Tuning an antibody against an archaeal IrrE-like protein

The target is an archaeal protein containing an IrrE N-terminal-like domain, and the sequence used here may cover just one domain of it. The binder is an antibody Fv, with residues numbered sequentially along each chain.

Target sequence: MVETKFDKSYVKNCIEEVVPLVEEESKLKCNLKNFGVILLSKSRLEEYTKIEDSFGGYVTGTNLFLLFNEPIGNEEATKLVLGHEVTHHAQDNSFPNFYDGVSVLEKQRKIKHDRLSPLMKLIEGDATFIERKLKEKYFKHAMMSIGESPMAPYEFFQDLDYLSWANILEKKFNGNRRDINELYTAPIEELVKIFRE

Starting design: VH: QVQLQQSGPELVRPGVSVKISCKGSGYTFTDDNMHWVKQSHAESLEWIGVIDPETGETNYNQKFKDKATMTVDISSSTAYLELARLTSEDSAIYYCARISKTPRPREYWGQGTLVTVSS VL: DIVMTQTPKFLLVSAGDKVTITCKASQSVLIDLTWYQQKPGQSPKLLIYYVMARYAGVPDRFTGSGYGTDFTFTISTVQAEDLAVYFCQQTHKDPRTFGGGTKVEIK

Here is the predicted structure of the unmutated complex.
């Protein structure tokens, strides 16, 4: 048996496997018939995402995914990182007005380096929640090789804030996808209340 | 169907001003920004600037700051480019382009307006 | 201003040939790079945005790649209707700036 090289083709195959799983767990639809992958060094990925230790990204309004150009762990770990980014695509595809609103509002406030905006809490919290579901159901053996902890990617790649927002969604809605998905069309005041802890 | 209809060709003398119109239809005029682009010849495109029709806010290429004035009339869904004190160097095709305010790409170009400055 | 240097200036090719156009930015534009096609007598048309994403209705023979300062646009199997001038444009910083264009002619 020949070990598969970590390249664009390998990553595309991982995305294709993850798409139906994200659709099942989120109850959101993807539209990825034509999609692209850009493999980047760590420094280029951090430059683009503005996030230290970023290993993946989704380009809003497109079918493009960014990924670190080396293995981050085993194949299941790669699929979890991609699951997070595919969830962002599913959110964007399902609620384009929400994602357009995020971009406009953040530009108007320009410099809310405060990633605590309720809109960002929803999209990152829900993506982290879905990533956790993917680990629990499909990728139980995901193992990171970057860093010194055998943690799942959603525990490793983000600060504690993302996980706390995912926990809030789980506690308040008991994982009910209809209730969570309705948040993407809710008034911003409702999101503020939800993430107020 | 989205359309951007620009005003017709202008043949003008040096020193005169000209005002080009760009009427948008088939979309909500204030949803997207309006850009203006100069094409001096087949291989020379220059960005003049952008105006947000909702707020009237503009951002000009510094090269065109003293040459061009962009305005909008929301009630007629029309953007305008005024070019001041024309010289032969201003002879070009001028395009309006509707371009999305958001990362989601929505882009349409007008047909262009030929401005000829004859001595 | 970010200078976009586009090469080559001119290509004469046969139908079925592969066309490759490069665009180099004077400083990093990340992935904020767009490719336009302008057919004779027409306004520019968006082909590719964010380096490699095809705009609606654009055939898959048109592809793009790159990051930062170095970008490539490819027509895998050029067709007669691809006769045009092709432009890159950076949208990273205002003023947005275009490359000098590449005229593609089909013999």
């Amino acid at each position: 048996m020949v070990e598969t090289k970590f390249d664009k083709s390998y990553v595309k195959n991982c995305i294709e496997e993850v798409v139906p799983l994200v659709e099942e767990e989120s109850k959101l639809k993807c539209n990825l018939k034509n999609f692209g992958v850009i493999l980047l060094s760590k420094s280029r990925l951090e430059e683009y995402t503005k996030i230290e230790d970023s290993f993946g990204g989704y380009v809003t309004g497109t079918n493009l995914f960014l990924l670190f150009n080396e293995p981050i762990g085993n194949e299941e770990a790669t699929k979890l990182v991609l699951g997070h980014e595919v969830t962002h695509h599913a959110q964007d595809n399902s609620f384009p007005n929400f994602y357009d609103g995020v971009s406009v509002l953040e530009k108007q406030r320009k410099i809310k380096h405060d990633r605590l905006s309720p809109l960002m809490k929803l999209i990152e919290g829900d993506a982290t929640f879905i990533e956790r579901k993917l680990k629990e159901k499909y990728f139980k053996h995901a193992m990171m090789s970057i860093g010194e902890s055998p943690m799942a990617p959603y525990e490793f790649f983000q600060d504690l804030d993302y996980l706390s927002w995912a926990n809030i969604l789980e506690k308040k809605f008991n994982g009910n996808r209809r209730d969570i998905n309705e948040l993407y069309t809710a008034p911003i005041e409702e999101l503020v209340k939800i993430f107020r802890e | 169907q989205v359309q951007l209809q620009q005003s017709g060709p202008e043949l003008v003398r040096p020193g005169v001003s000209v005002k080009i119109s760009c009427k948008g239809s088939g979309y909500t005029f204030t949803d997207d920004n309006m850009h203006w682009v100069k094409q001096s010849h087949a291989e020379s495109l220059e960005w003049i600037g952008v105006i947000d029709p909702e707020t009237g806010e503009t951002n000009y290429n510094q090269k065109f700051k003293d040459k061009a004035t962009m305005t909008v009339d929301i009630s007629s869904s029309t953007a305008y480019l005024e070019l001041a004190r024309l010289t032969s160097e201003d002879s070009a095709i001028y395009y309006c382009a509707r371009i999305s305010k958001t990362p989601r790409p929505r882009e349409y170009w007008g047909q262009g307006t030929l401005v000829t400055v004859s001595s | 201003d970010i200078v976009m240097t586009q090469t080559p200036k001119f290509l004469l090719v046969s139908a079925g040939d592969k066309v490759t156009i490069t665009c180099k930015a004077s400083q990093s534009v990340l992935i904020d790079l767009t490719w336009y096609q302008q057919k004779p007598g027409q306004s520019p048309k968006l082909l590719i945005y964010y380096v490699m994403a095809r705009y609606a209705g654009v055939p898959d023979r048109f592809t793009g790649s790159g990051y930062g300062t170095d970008f490539t646009f490819t027509i895998s199997t050029v067709q007669a209707e691809d006769l045009a001038v092709y432009f890159c444009q950076q949208t990273h910083k205002d003023p947005r700036t275009f490359g000098g264009g590449t005229k593609v002619e089909i013999k």

The site spans helices, strands and a loop. The heavy-chain CDR-H3 reaches a helical patch carrying the target's acidic D92 and D100. The light chain covers target strand residues such as I38 and L64, while its framework Y67 hydrogen-bonds to target R44 and E47. Both chains meet the target loop from V59 to T62. All structures and binding outcomes here come from prediction, and none has been measured.

The first step pairs heavy-chain R104->K with light-chain L30->I. On this prediction, the pair would make binding far weaker. R104, in CDR-H3, forms salt bridges with target D92 and D100 and rests against G61 and P96. L30, in CDR-L1, lies against target E47 and Y48. The variant cannot be placed reliably on the target, so although both replacements look conservative, we cannot tell which does the harm. The starting design stays.

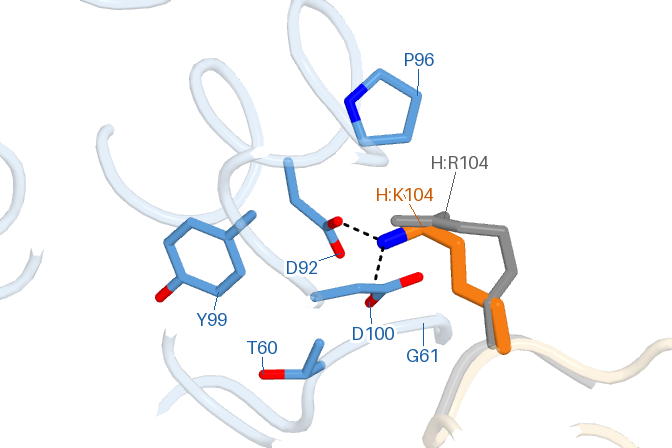
Heavy-chain R104->K near target D92, P96 and D100, with the old side chain gray, the new one orange and target residues blue. Each close-up shows one of several predicted models, with close polar atoms joined by dashes; the text goes by what most predictions agree on, which may be fewer bonds.

With heavy-chain P103->A and R104->D, predicted binding comes out far weaker than for the starting design. P103 sits against target T60 and S103, and proline also stiffens its loop. The variant's placement is uncertain, but an aspartate facing the target's aspartates would plausibly trade attraction for repulsion. Neither replacement is kept.

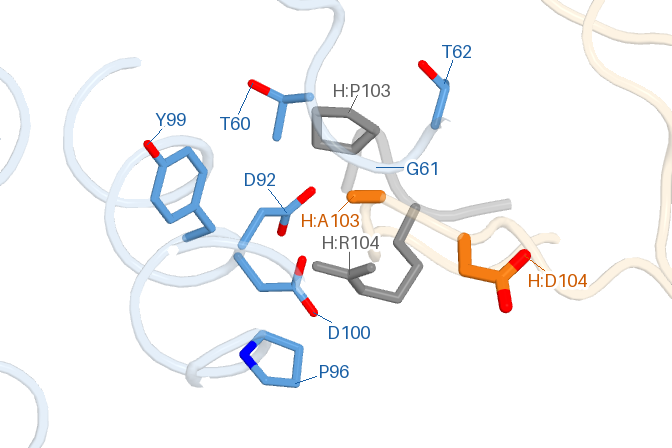
Heavy-chain R104->D and P103->A, laid onto the earlier design's pose, near target T60, D92 and D100.

The variant with light-chain S28->R and M52->F is predicted to bind far less avidly than the starting design. S28, in CDR-L1, only grazes target E47, while M52, in CDR-L2, lies across target G36, I38 and L64. No dependable arrangement of the complex emerges, so the contacts cannot explain the loss, and the pair is dropped.

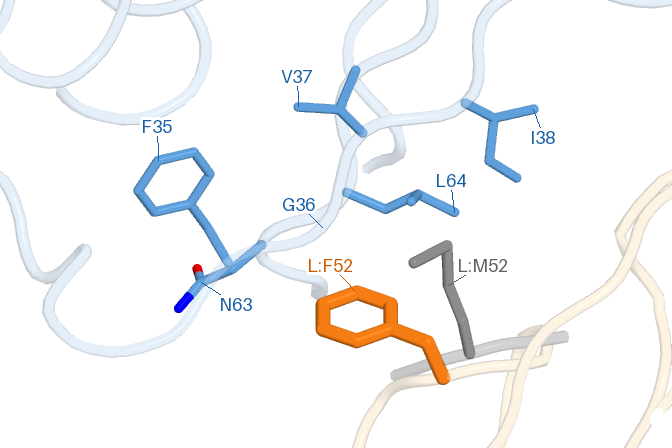
Light-chain M52->F near target G36, I38 and L64.

The complex bearing heavy-chain T102->V and light-chain K93->S is predicted to be tighter than the starting one. Valine has threonine's shape with a methyl in place of the hydroxyl. It keeps the contact with target D100 and adds S103. Light-chain position 93, in CDR-L3, makes no lasting target contact before or after. A snugger fit at 102 may be the reason, though the replacements are not tested apart. Both carry forward into the best design so far.

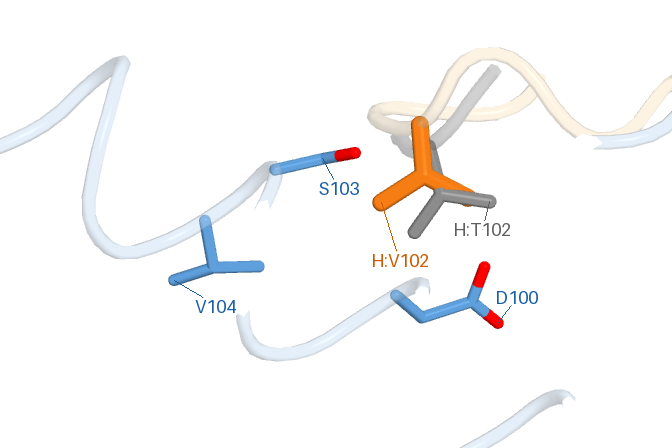
Heavy-chain T102->V near target D100, S103 and V104.

Applied to this binder, light-chain S28->Y and M52->R yield a far looser predicted complex. The methionine's contacts with target I38 and L64 are hydrophobic, and a positive charge may suit that spot poorly. But the variant has no trustworthy placement, and a bulky residue again replaces the small serine near target E47, so either could be responsible. Both are discarded.

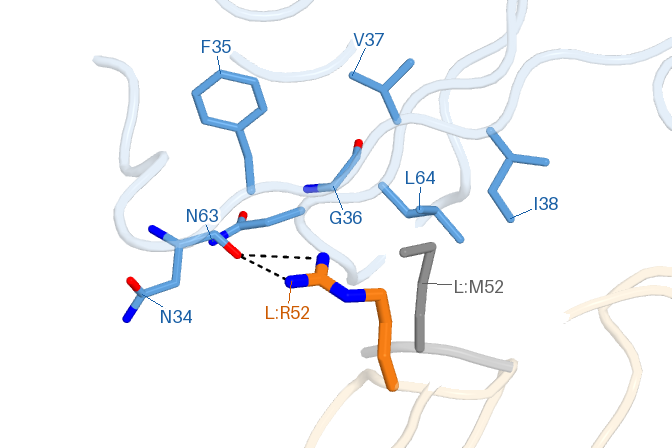
Light-chain M52->R near target G36, I38 and L64.

If you make heavy-chain R106->P and light-chain Y49->F, predicted binding drops sharply. R106 only brushes target D100, and the framework Y49 leans on target T62. The prediction settles on no clear complex. Losing a tyrosine hydroxyl is a small change, whereas proline restricts the backbone and might bend CDR-H3 near R104, but that is conjecture. Neither is kept.

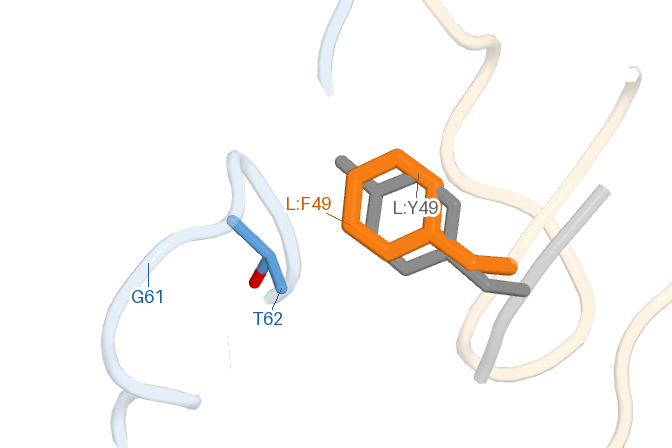
Light-chain Y49->F near target G61 and T62.

On this prediction, heavy-chain V102->N and light-chain M52->W would leave binding about the same. The asparagine gains a hydrogen bond to target D100 but gives up S103. The tryptophan keeps target L64 and trades I38 for F35, G36 and N63. Gains and losses may cancel. Since a large ring fits at light-chain 52, bulk alone is unlikely to explain the earlier losses involving that position. The best design so far is unchanged.

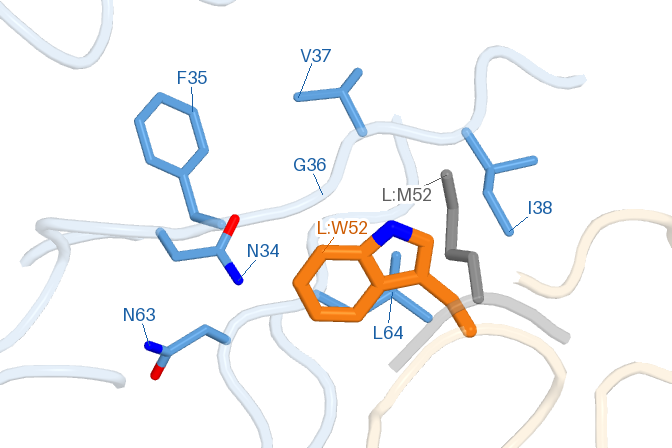
Light-chain M52->W near target F35, G36, N63 and L64.

With heavy-chain R104->K and light-chain S28->G, predicted binding comes out far weaker than for the best design so far. Here the complex can be inspected. Lysine keeps the salt bridges to target D92 and D100 and the contact with G61, but loses P96 and fits less closely against D100. Glycine gives up the faint touch on target E47, and light-chain M52 picks up G36. Charge alone seems insufficient at 104, where arginine's longer reach and flat end may matter, although the glycine could also contribute. The pair is dropped.

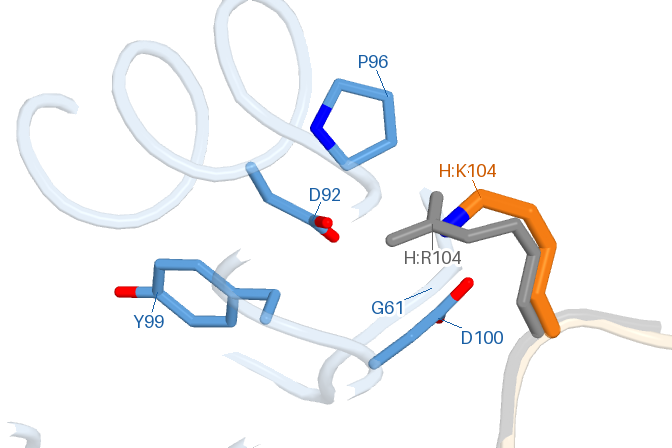
Heavy-chain R104->K near target G61, D92, P96 and D100.

The variant with heavy-chain R104->G and light-chain I31->L is predicted to bind far less avidly than the best design so far. Glycine has no side chain to offer target D92 and D100, and leucine reshapes a CDR-L1 residue that nestles against target Y48 and V59. The binder's position becomes uncertain. Losing the arginine is the likelier cause, and neither replacement is kept.

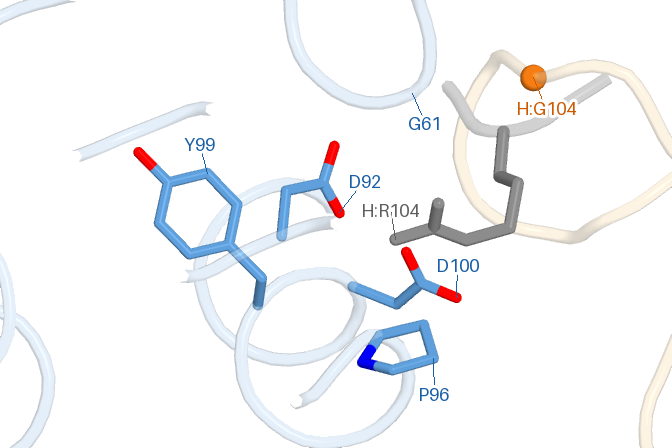
Heavy-chain R104->G near target D92, P96 and D100.

The complex bearing heavy-chain M34->I and P105->I is predicted to be tighter than with the best design so far. The contacts do not explain this. Position 34, in CDR-H1, has no steady contact with the target either way, position 105 loses a marginal one with target G61, and light-chain Y49 loses target T62. Perhaps the replacements help CDR-H3 present its arginine. Both carry forward.

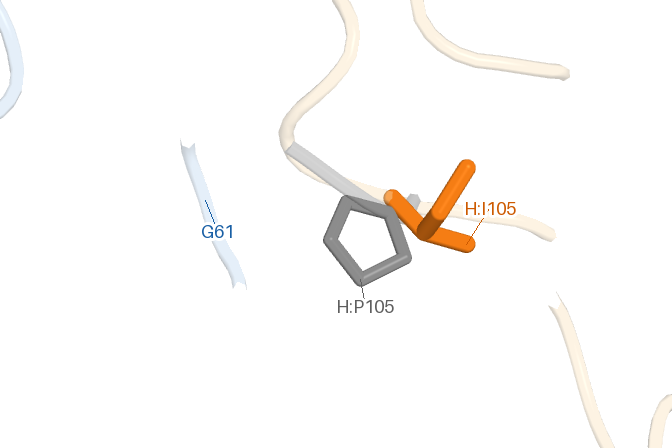
Heavy-chain P105->I near target G61.

Applied to this binder, heavy-chain R104->Y and light-chain M52->V yield a far looser predicted complex. R104 by now also hydrogen-bonds to the backbone of target P96, and neutral tyrosine cannot reproduce its salt bridges. Valine has less reach than methionine toward target I38 and L64. With no reliable structure for the variant, these remain inferences. Both are discarded.

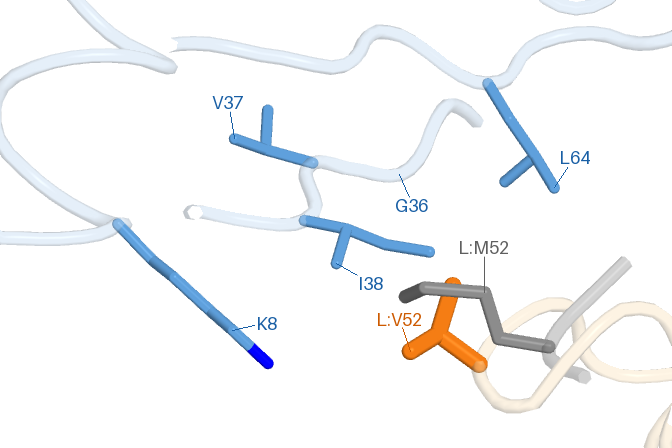
Light-chain M52->V near target K8, I38 and L64.

If you make light-chain M52->E and A53->I, predicted binding goes up. Where methionine lies against target I38 and L64, glutamate forms a salt bridge with K8, hydrogen-bonds to the backbone of V37 and rests on G36 and L64. Isoleucine keeps alanine's contact with target L64, using a larger hydrophobic side chain. Nearby, light-chain V51 takes over target I38 and R54 hydrogen-bonds to N34, while Y50 lets go of V59. The glutamate seems to exploit polar partners that methionine cannot, but the gain belongs to the pair, and both carry forward.

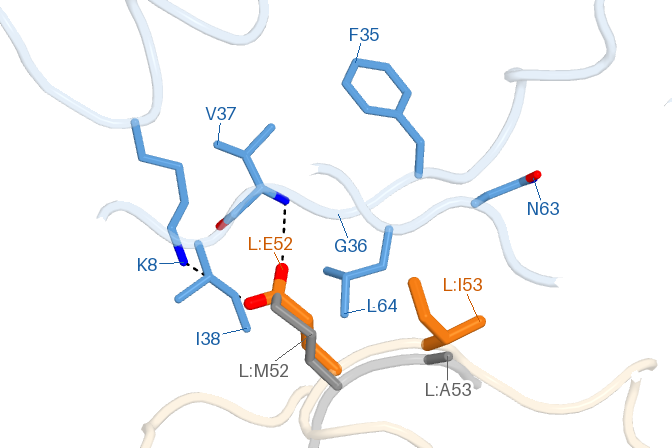
Light-chain M52->E and A53->I near target K8, G36, V37 and L64.

On this prediction, heavy-chain P103->L and light-chain E52->K would make binding far weaker. P103 now only skims target T60, G61 and S103, though it may still shape the loop. Lysine at 52 would put a positive charge beside target K8 in place of the salt bridge. Repulsion would fit the earlier result with arginine there, but this variant cannot be positioned with confidence either. The pair is dropped.

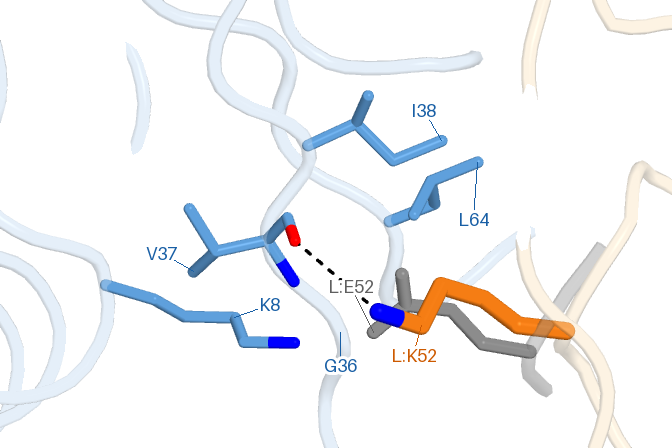
Light-chain E52->K near target K8, V37 and L64.

With light-chain L30->F and I31->P, predicted binding comes out far weaker than for the best design so far. Phenylalanine keeps target Y48 but trades E47 for I38 and L66, and proline keeps V59 but loses Y48. Light-chain E52 gains contacts, including a salt bridge to target K12. Meanwhile heavy-chain V102 loses target D100, and R104 loses its hold on P96. The binder appears to shift, gaining at CDR-L2 at the expense of CDR-H3. Neither replacement is kept.

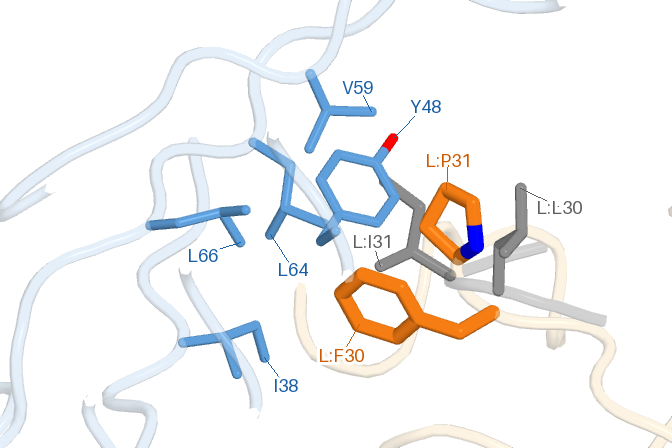
Light-chain L30->F and I31->P, with the old binder laid onto the new pose, near target I38, Y48, V59 and L66.

The variant with light-chain Y50->S and R54->K is predicted to bind about as well as the best design so far. Serine only grazes target T62 and L64, where tyrosine sits firmly on T62. Lysine still hydrogen-bonds to target N34, through a backbone contact. Heavy-chain P103 settles onto target T60, while R104 loses G61 and its hydrogen bond to P96. Neither original light-chain side chain seems essential, but the pair offers no advantage and is left out.

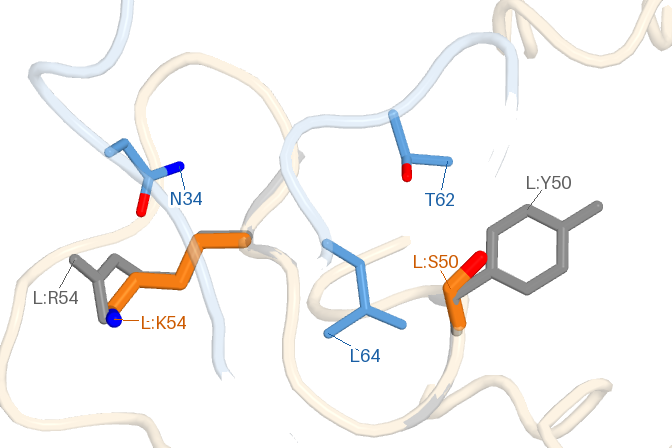
Light-chain Y50->S and R54->K near target N34, T62 and L64.

The best design overall carries heavy-chain M34->I, T102->V and P105->I with light-chain M52->E, A53->I and K93->S. It is predicted to bind far better than the start, and its interface is modelled with confidence.

Final design: VH: QVQLQQSGPELVRPGVSVKISCKGSGYTFTDDNIHWVKQSHAESLEWIGVIDPETGETNYNQKFKDKATMTVDISSSTAYLELARLTSEDSAIYYCARISKVPRIREYWGQGTLVTVSS VL: DIVMTQTPKFLLVSAGDKVTITCKASQSVLIDLTWYQQKPGQSPKLLIYYVEIRYAGVPDRFTGSGYGTDFTFTISTVQAEDLAVYFCQQTHSDPRTFGGGTKVEIK

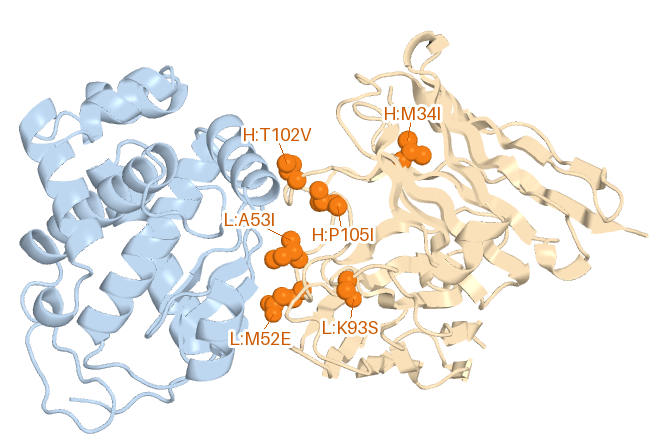
The whole final complex, with the target pale blue, the binder pale orange and side chains that differ from the start as orange spheres.

Against this target, the predictions favor arginine at heavy-chain 104, bridging target D92 and D100 and reaching P96. Every variant that replaces it fares far worse, even with lysine, though each carries a second replacement. They also favor glutamate at light-chain 52, facing target K8 and the V37 backbone, together with hydrophobic isoleucine at 53 against L64. Valine suits heavy-chain 102, and isoleucines at heavy-chain 34 and 105 may help indirectly. Light-chain L30 and I31 supply aliphatic contacts around target Y48, and Y67, never varied, holds target R44 and E47. Light-chain 50 and 54 look more tolerant.

The predictions argue against a positive charge at light-chain 52 and against reshaping light-chain 30 and 31. Less directly, they counsel caution in replacing light-chain S28 or heavy-chain P103, and in putting proline at heavy-chain 106.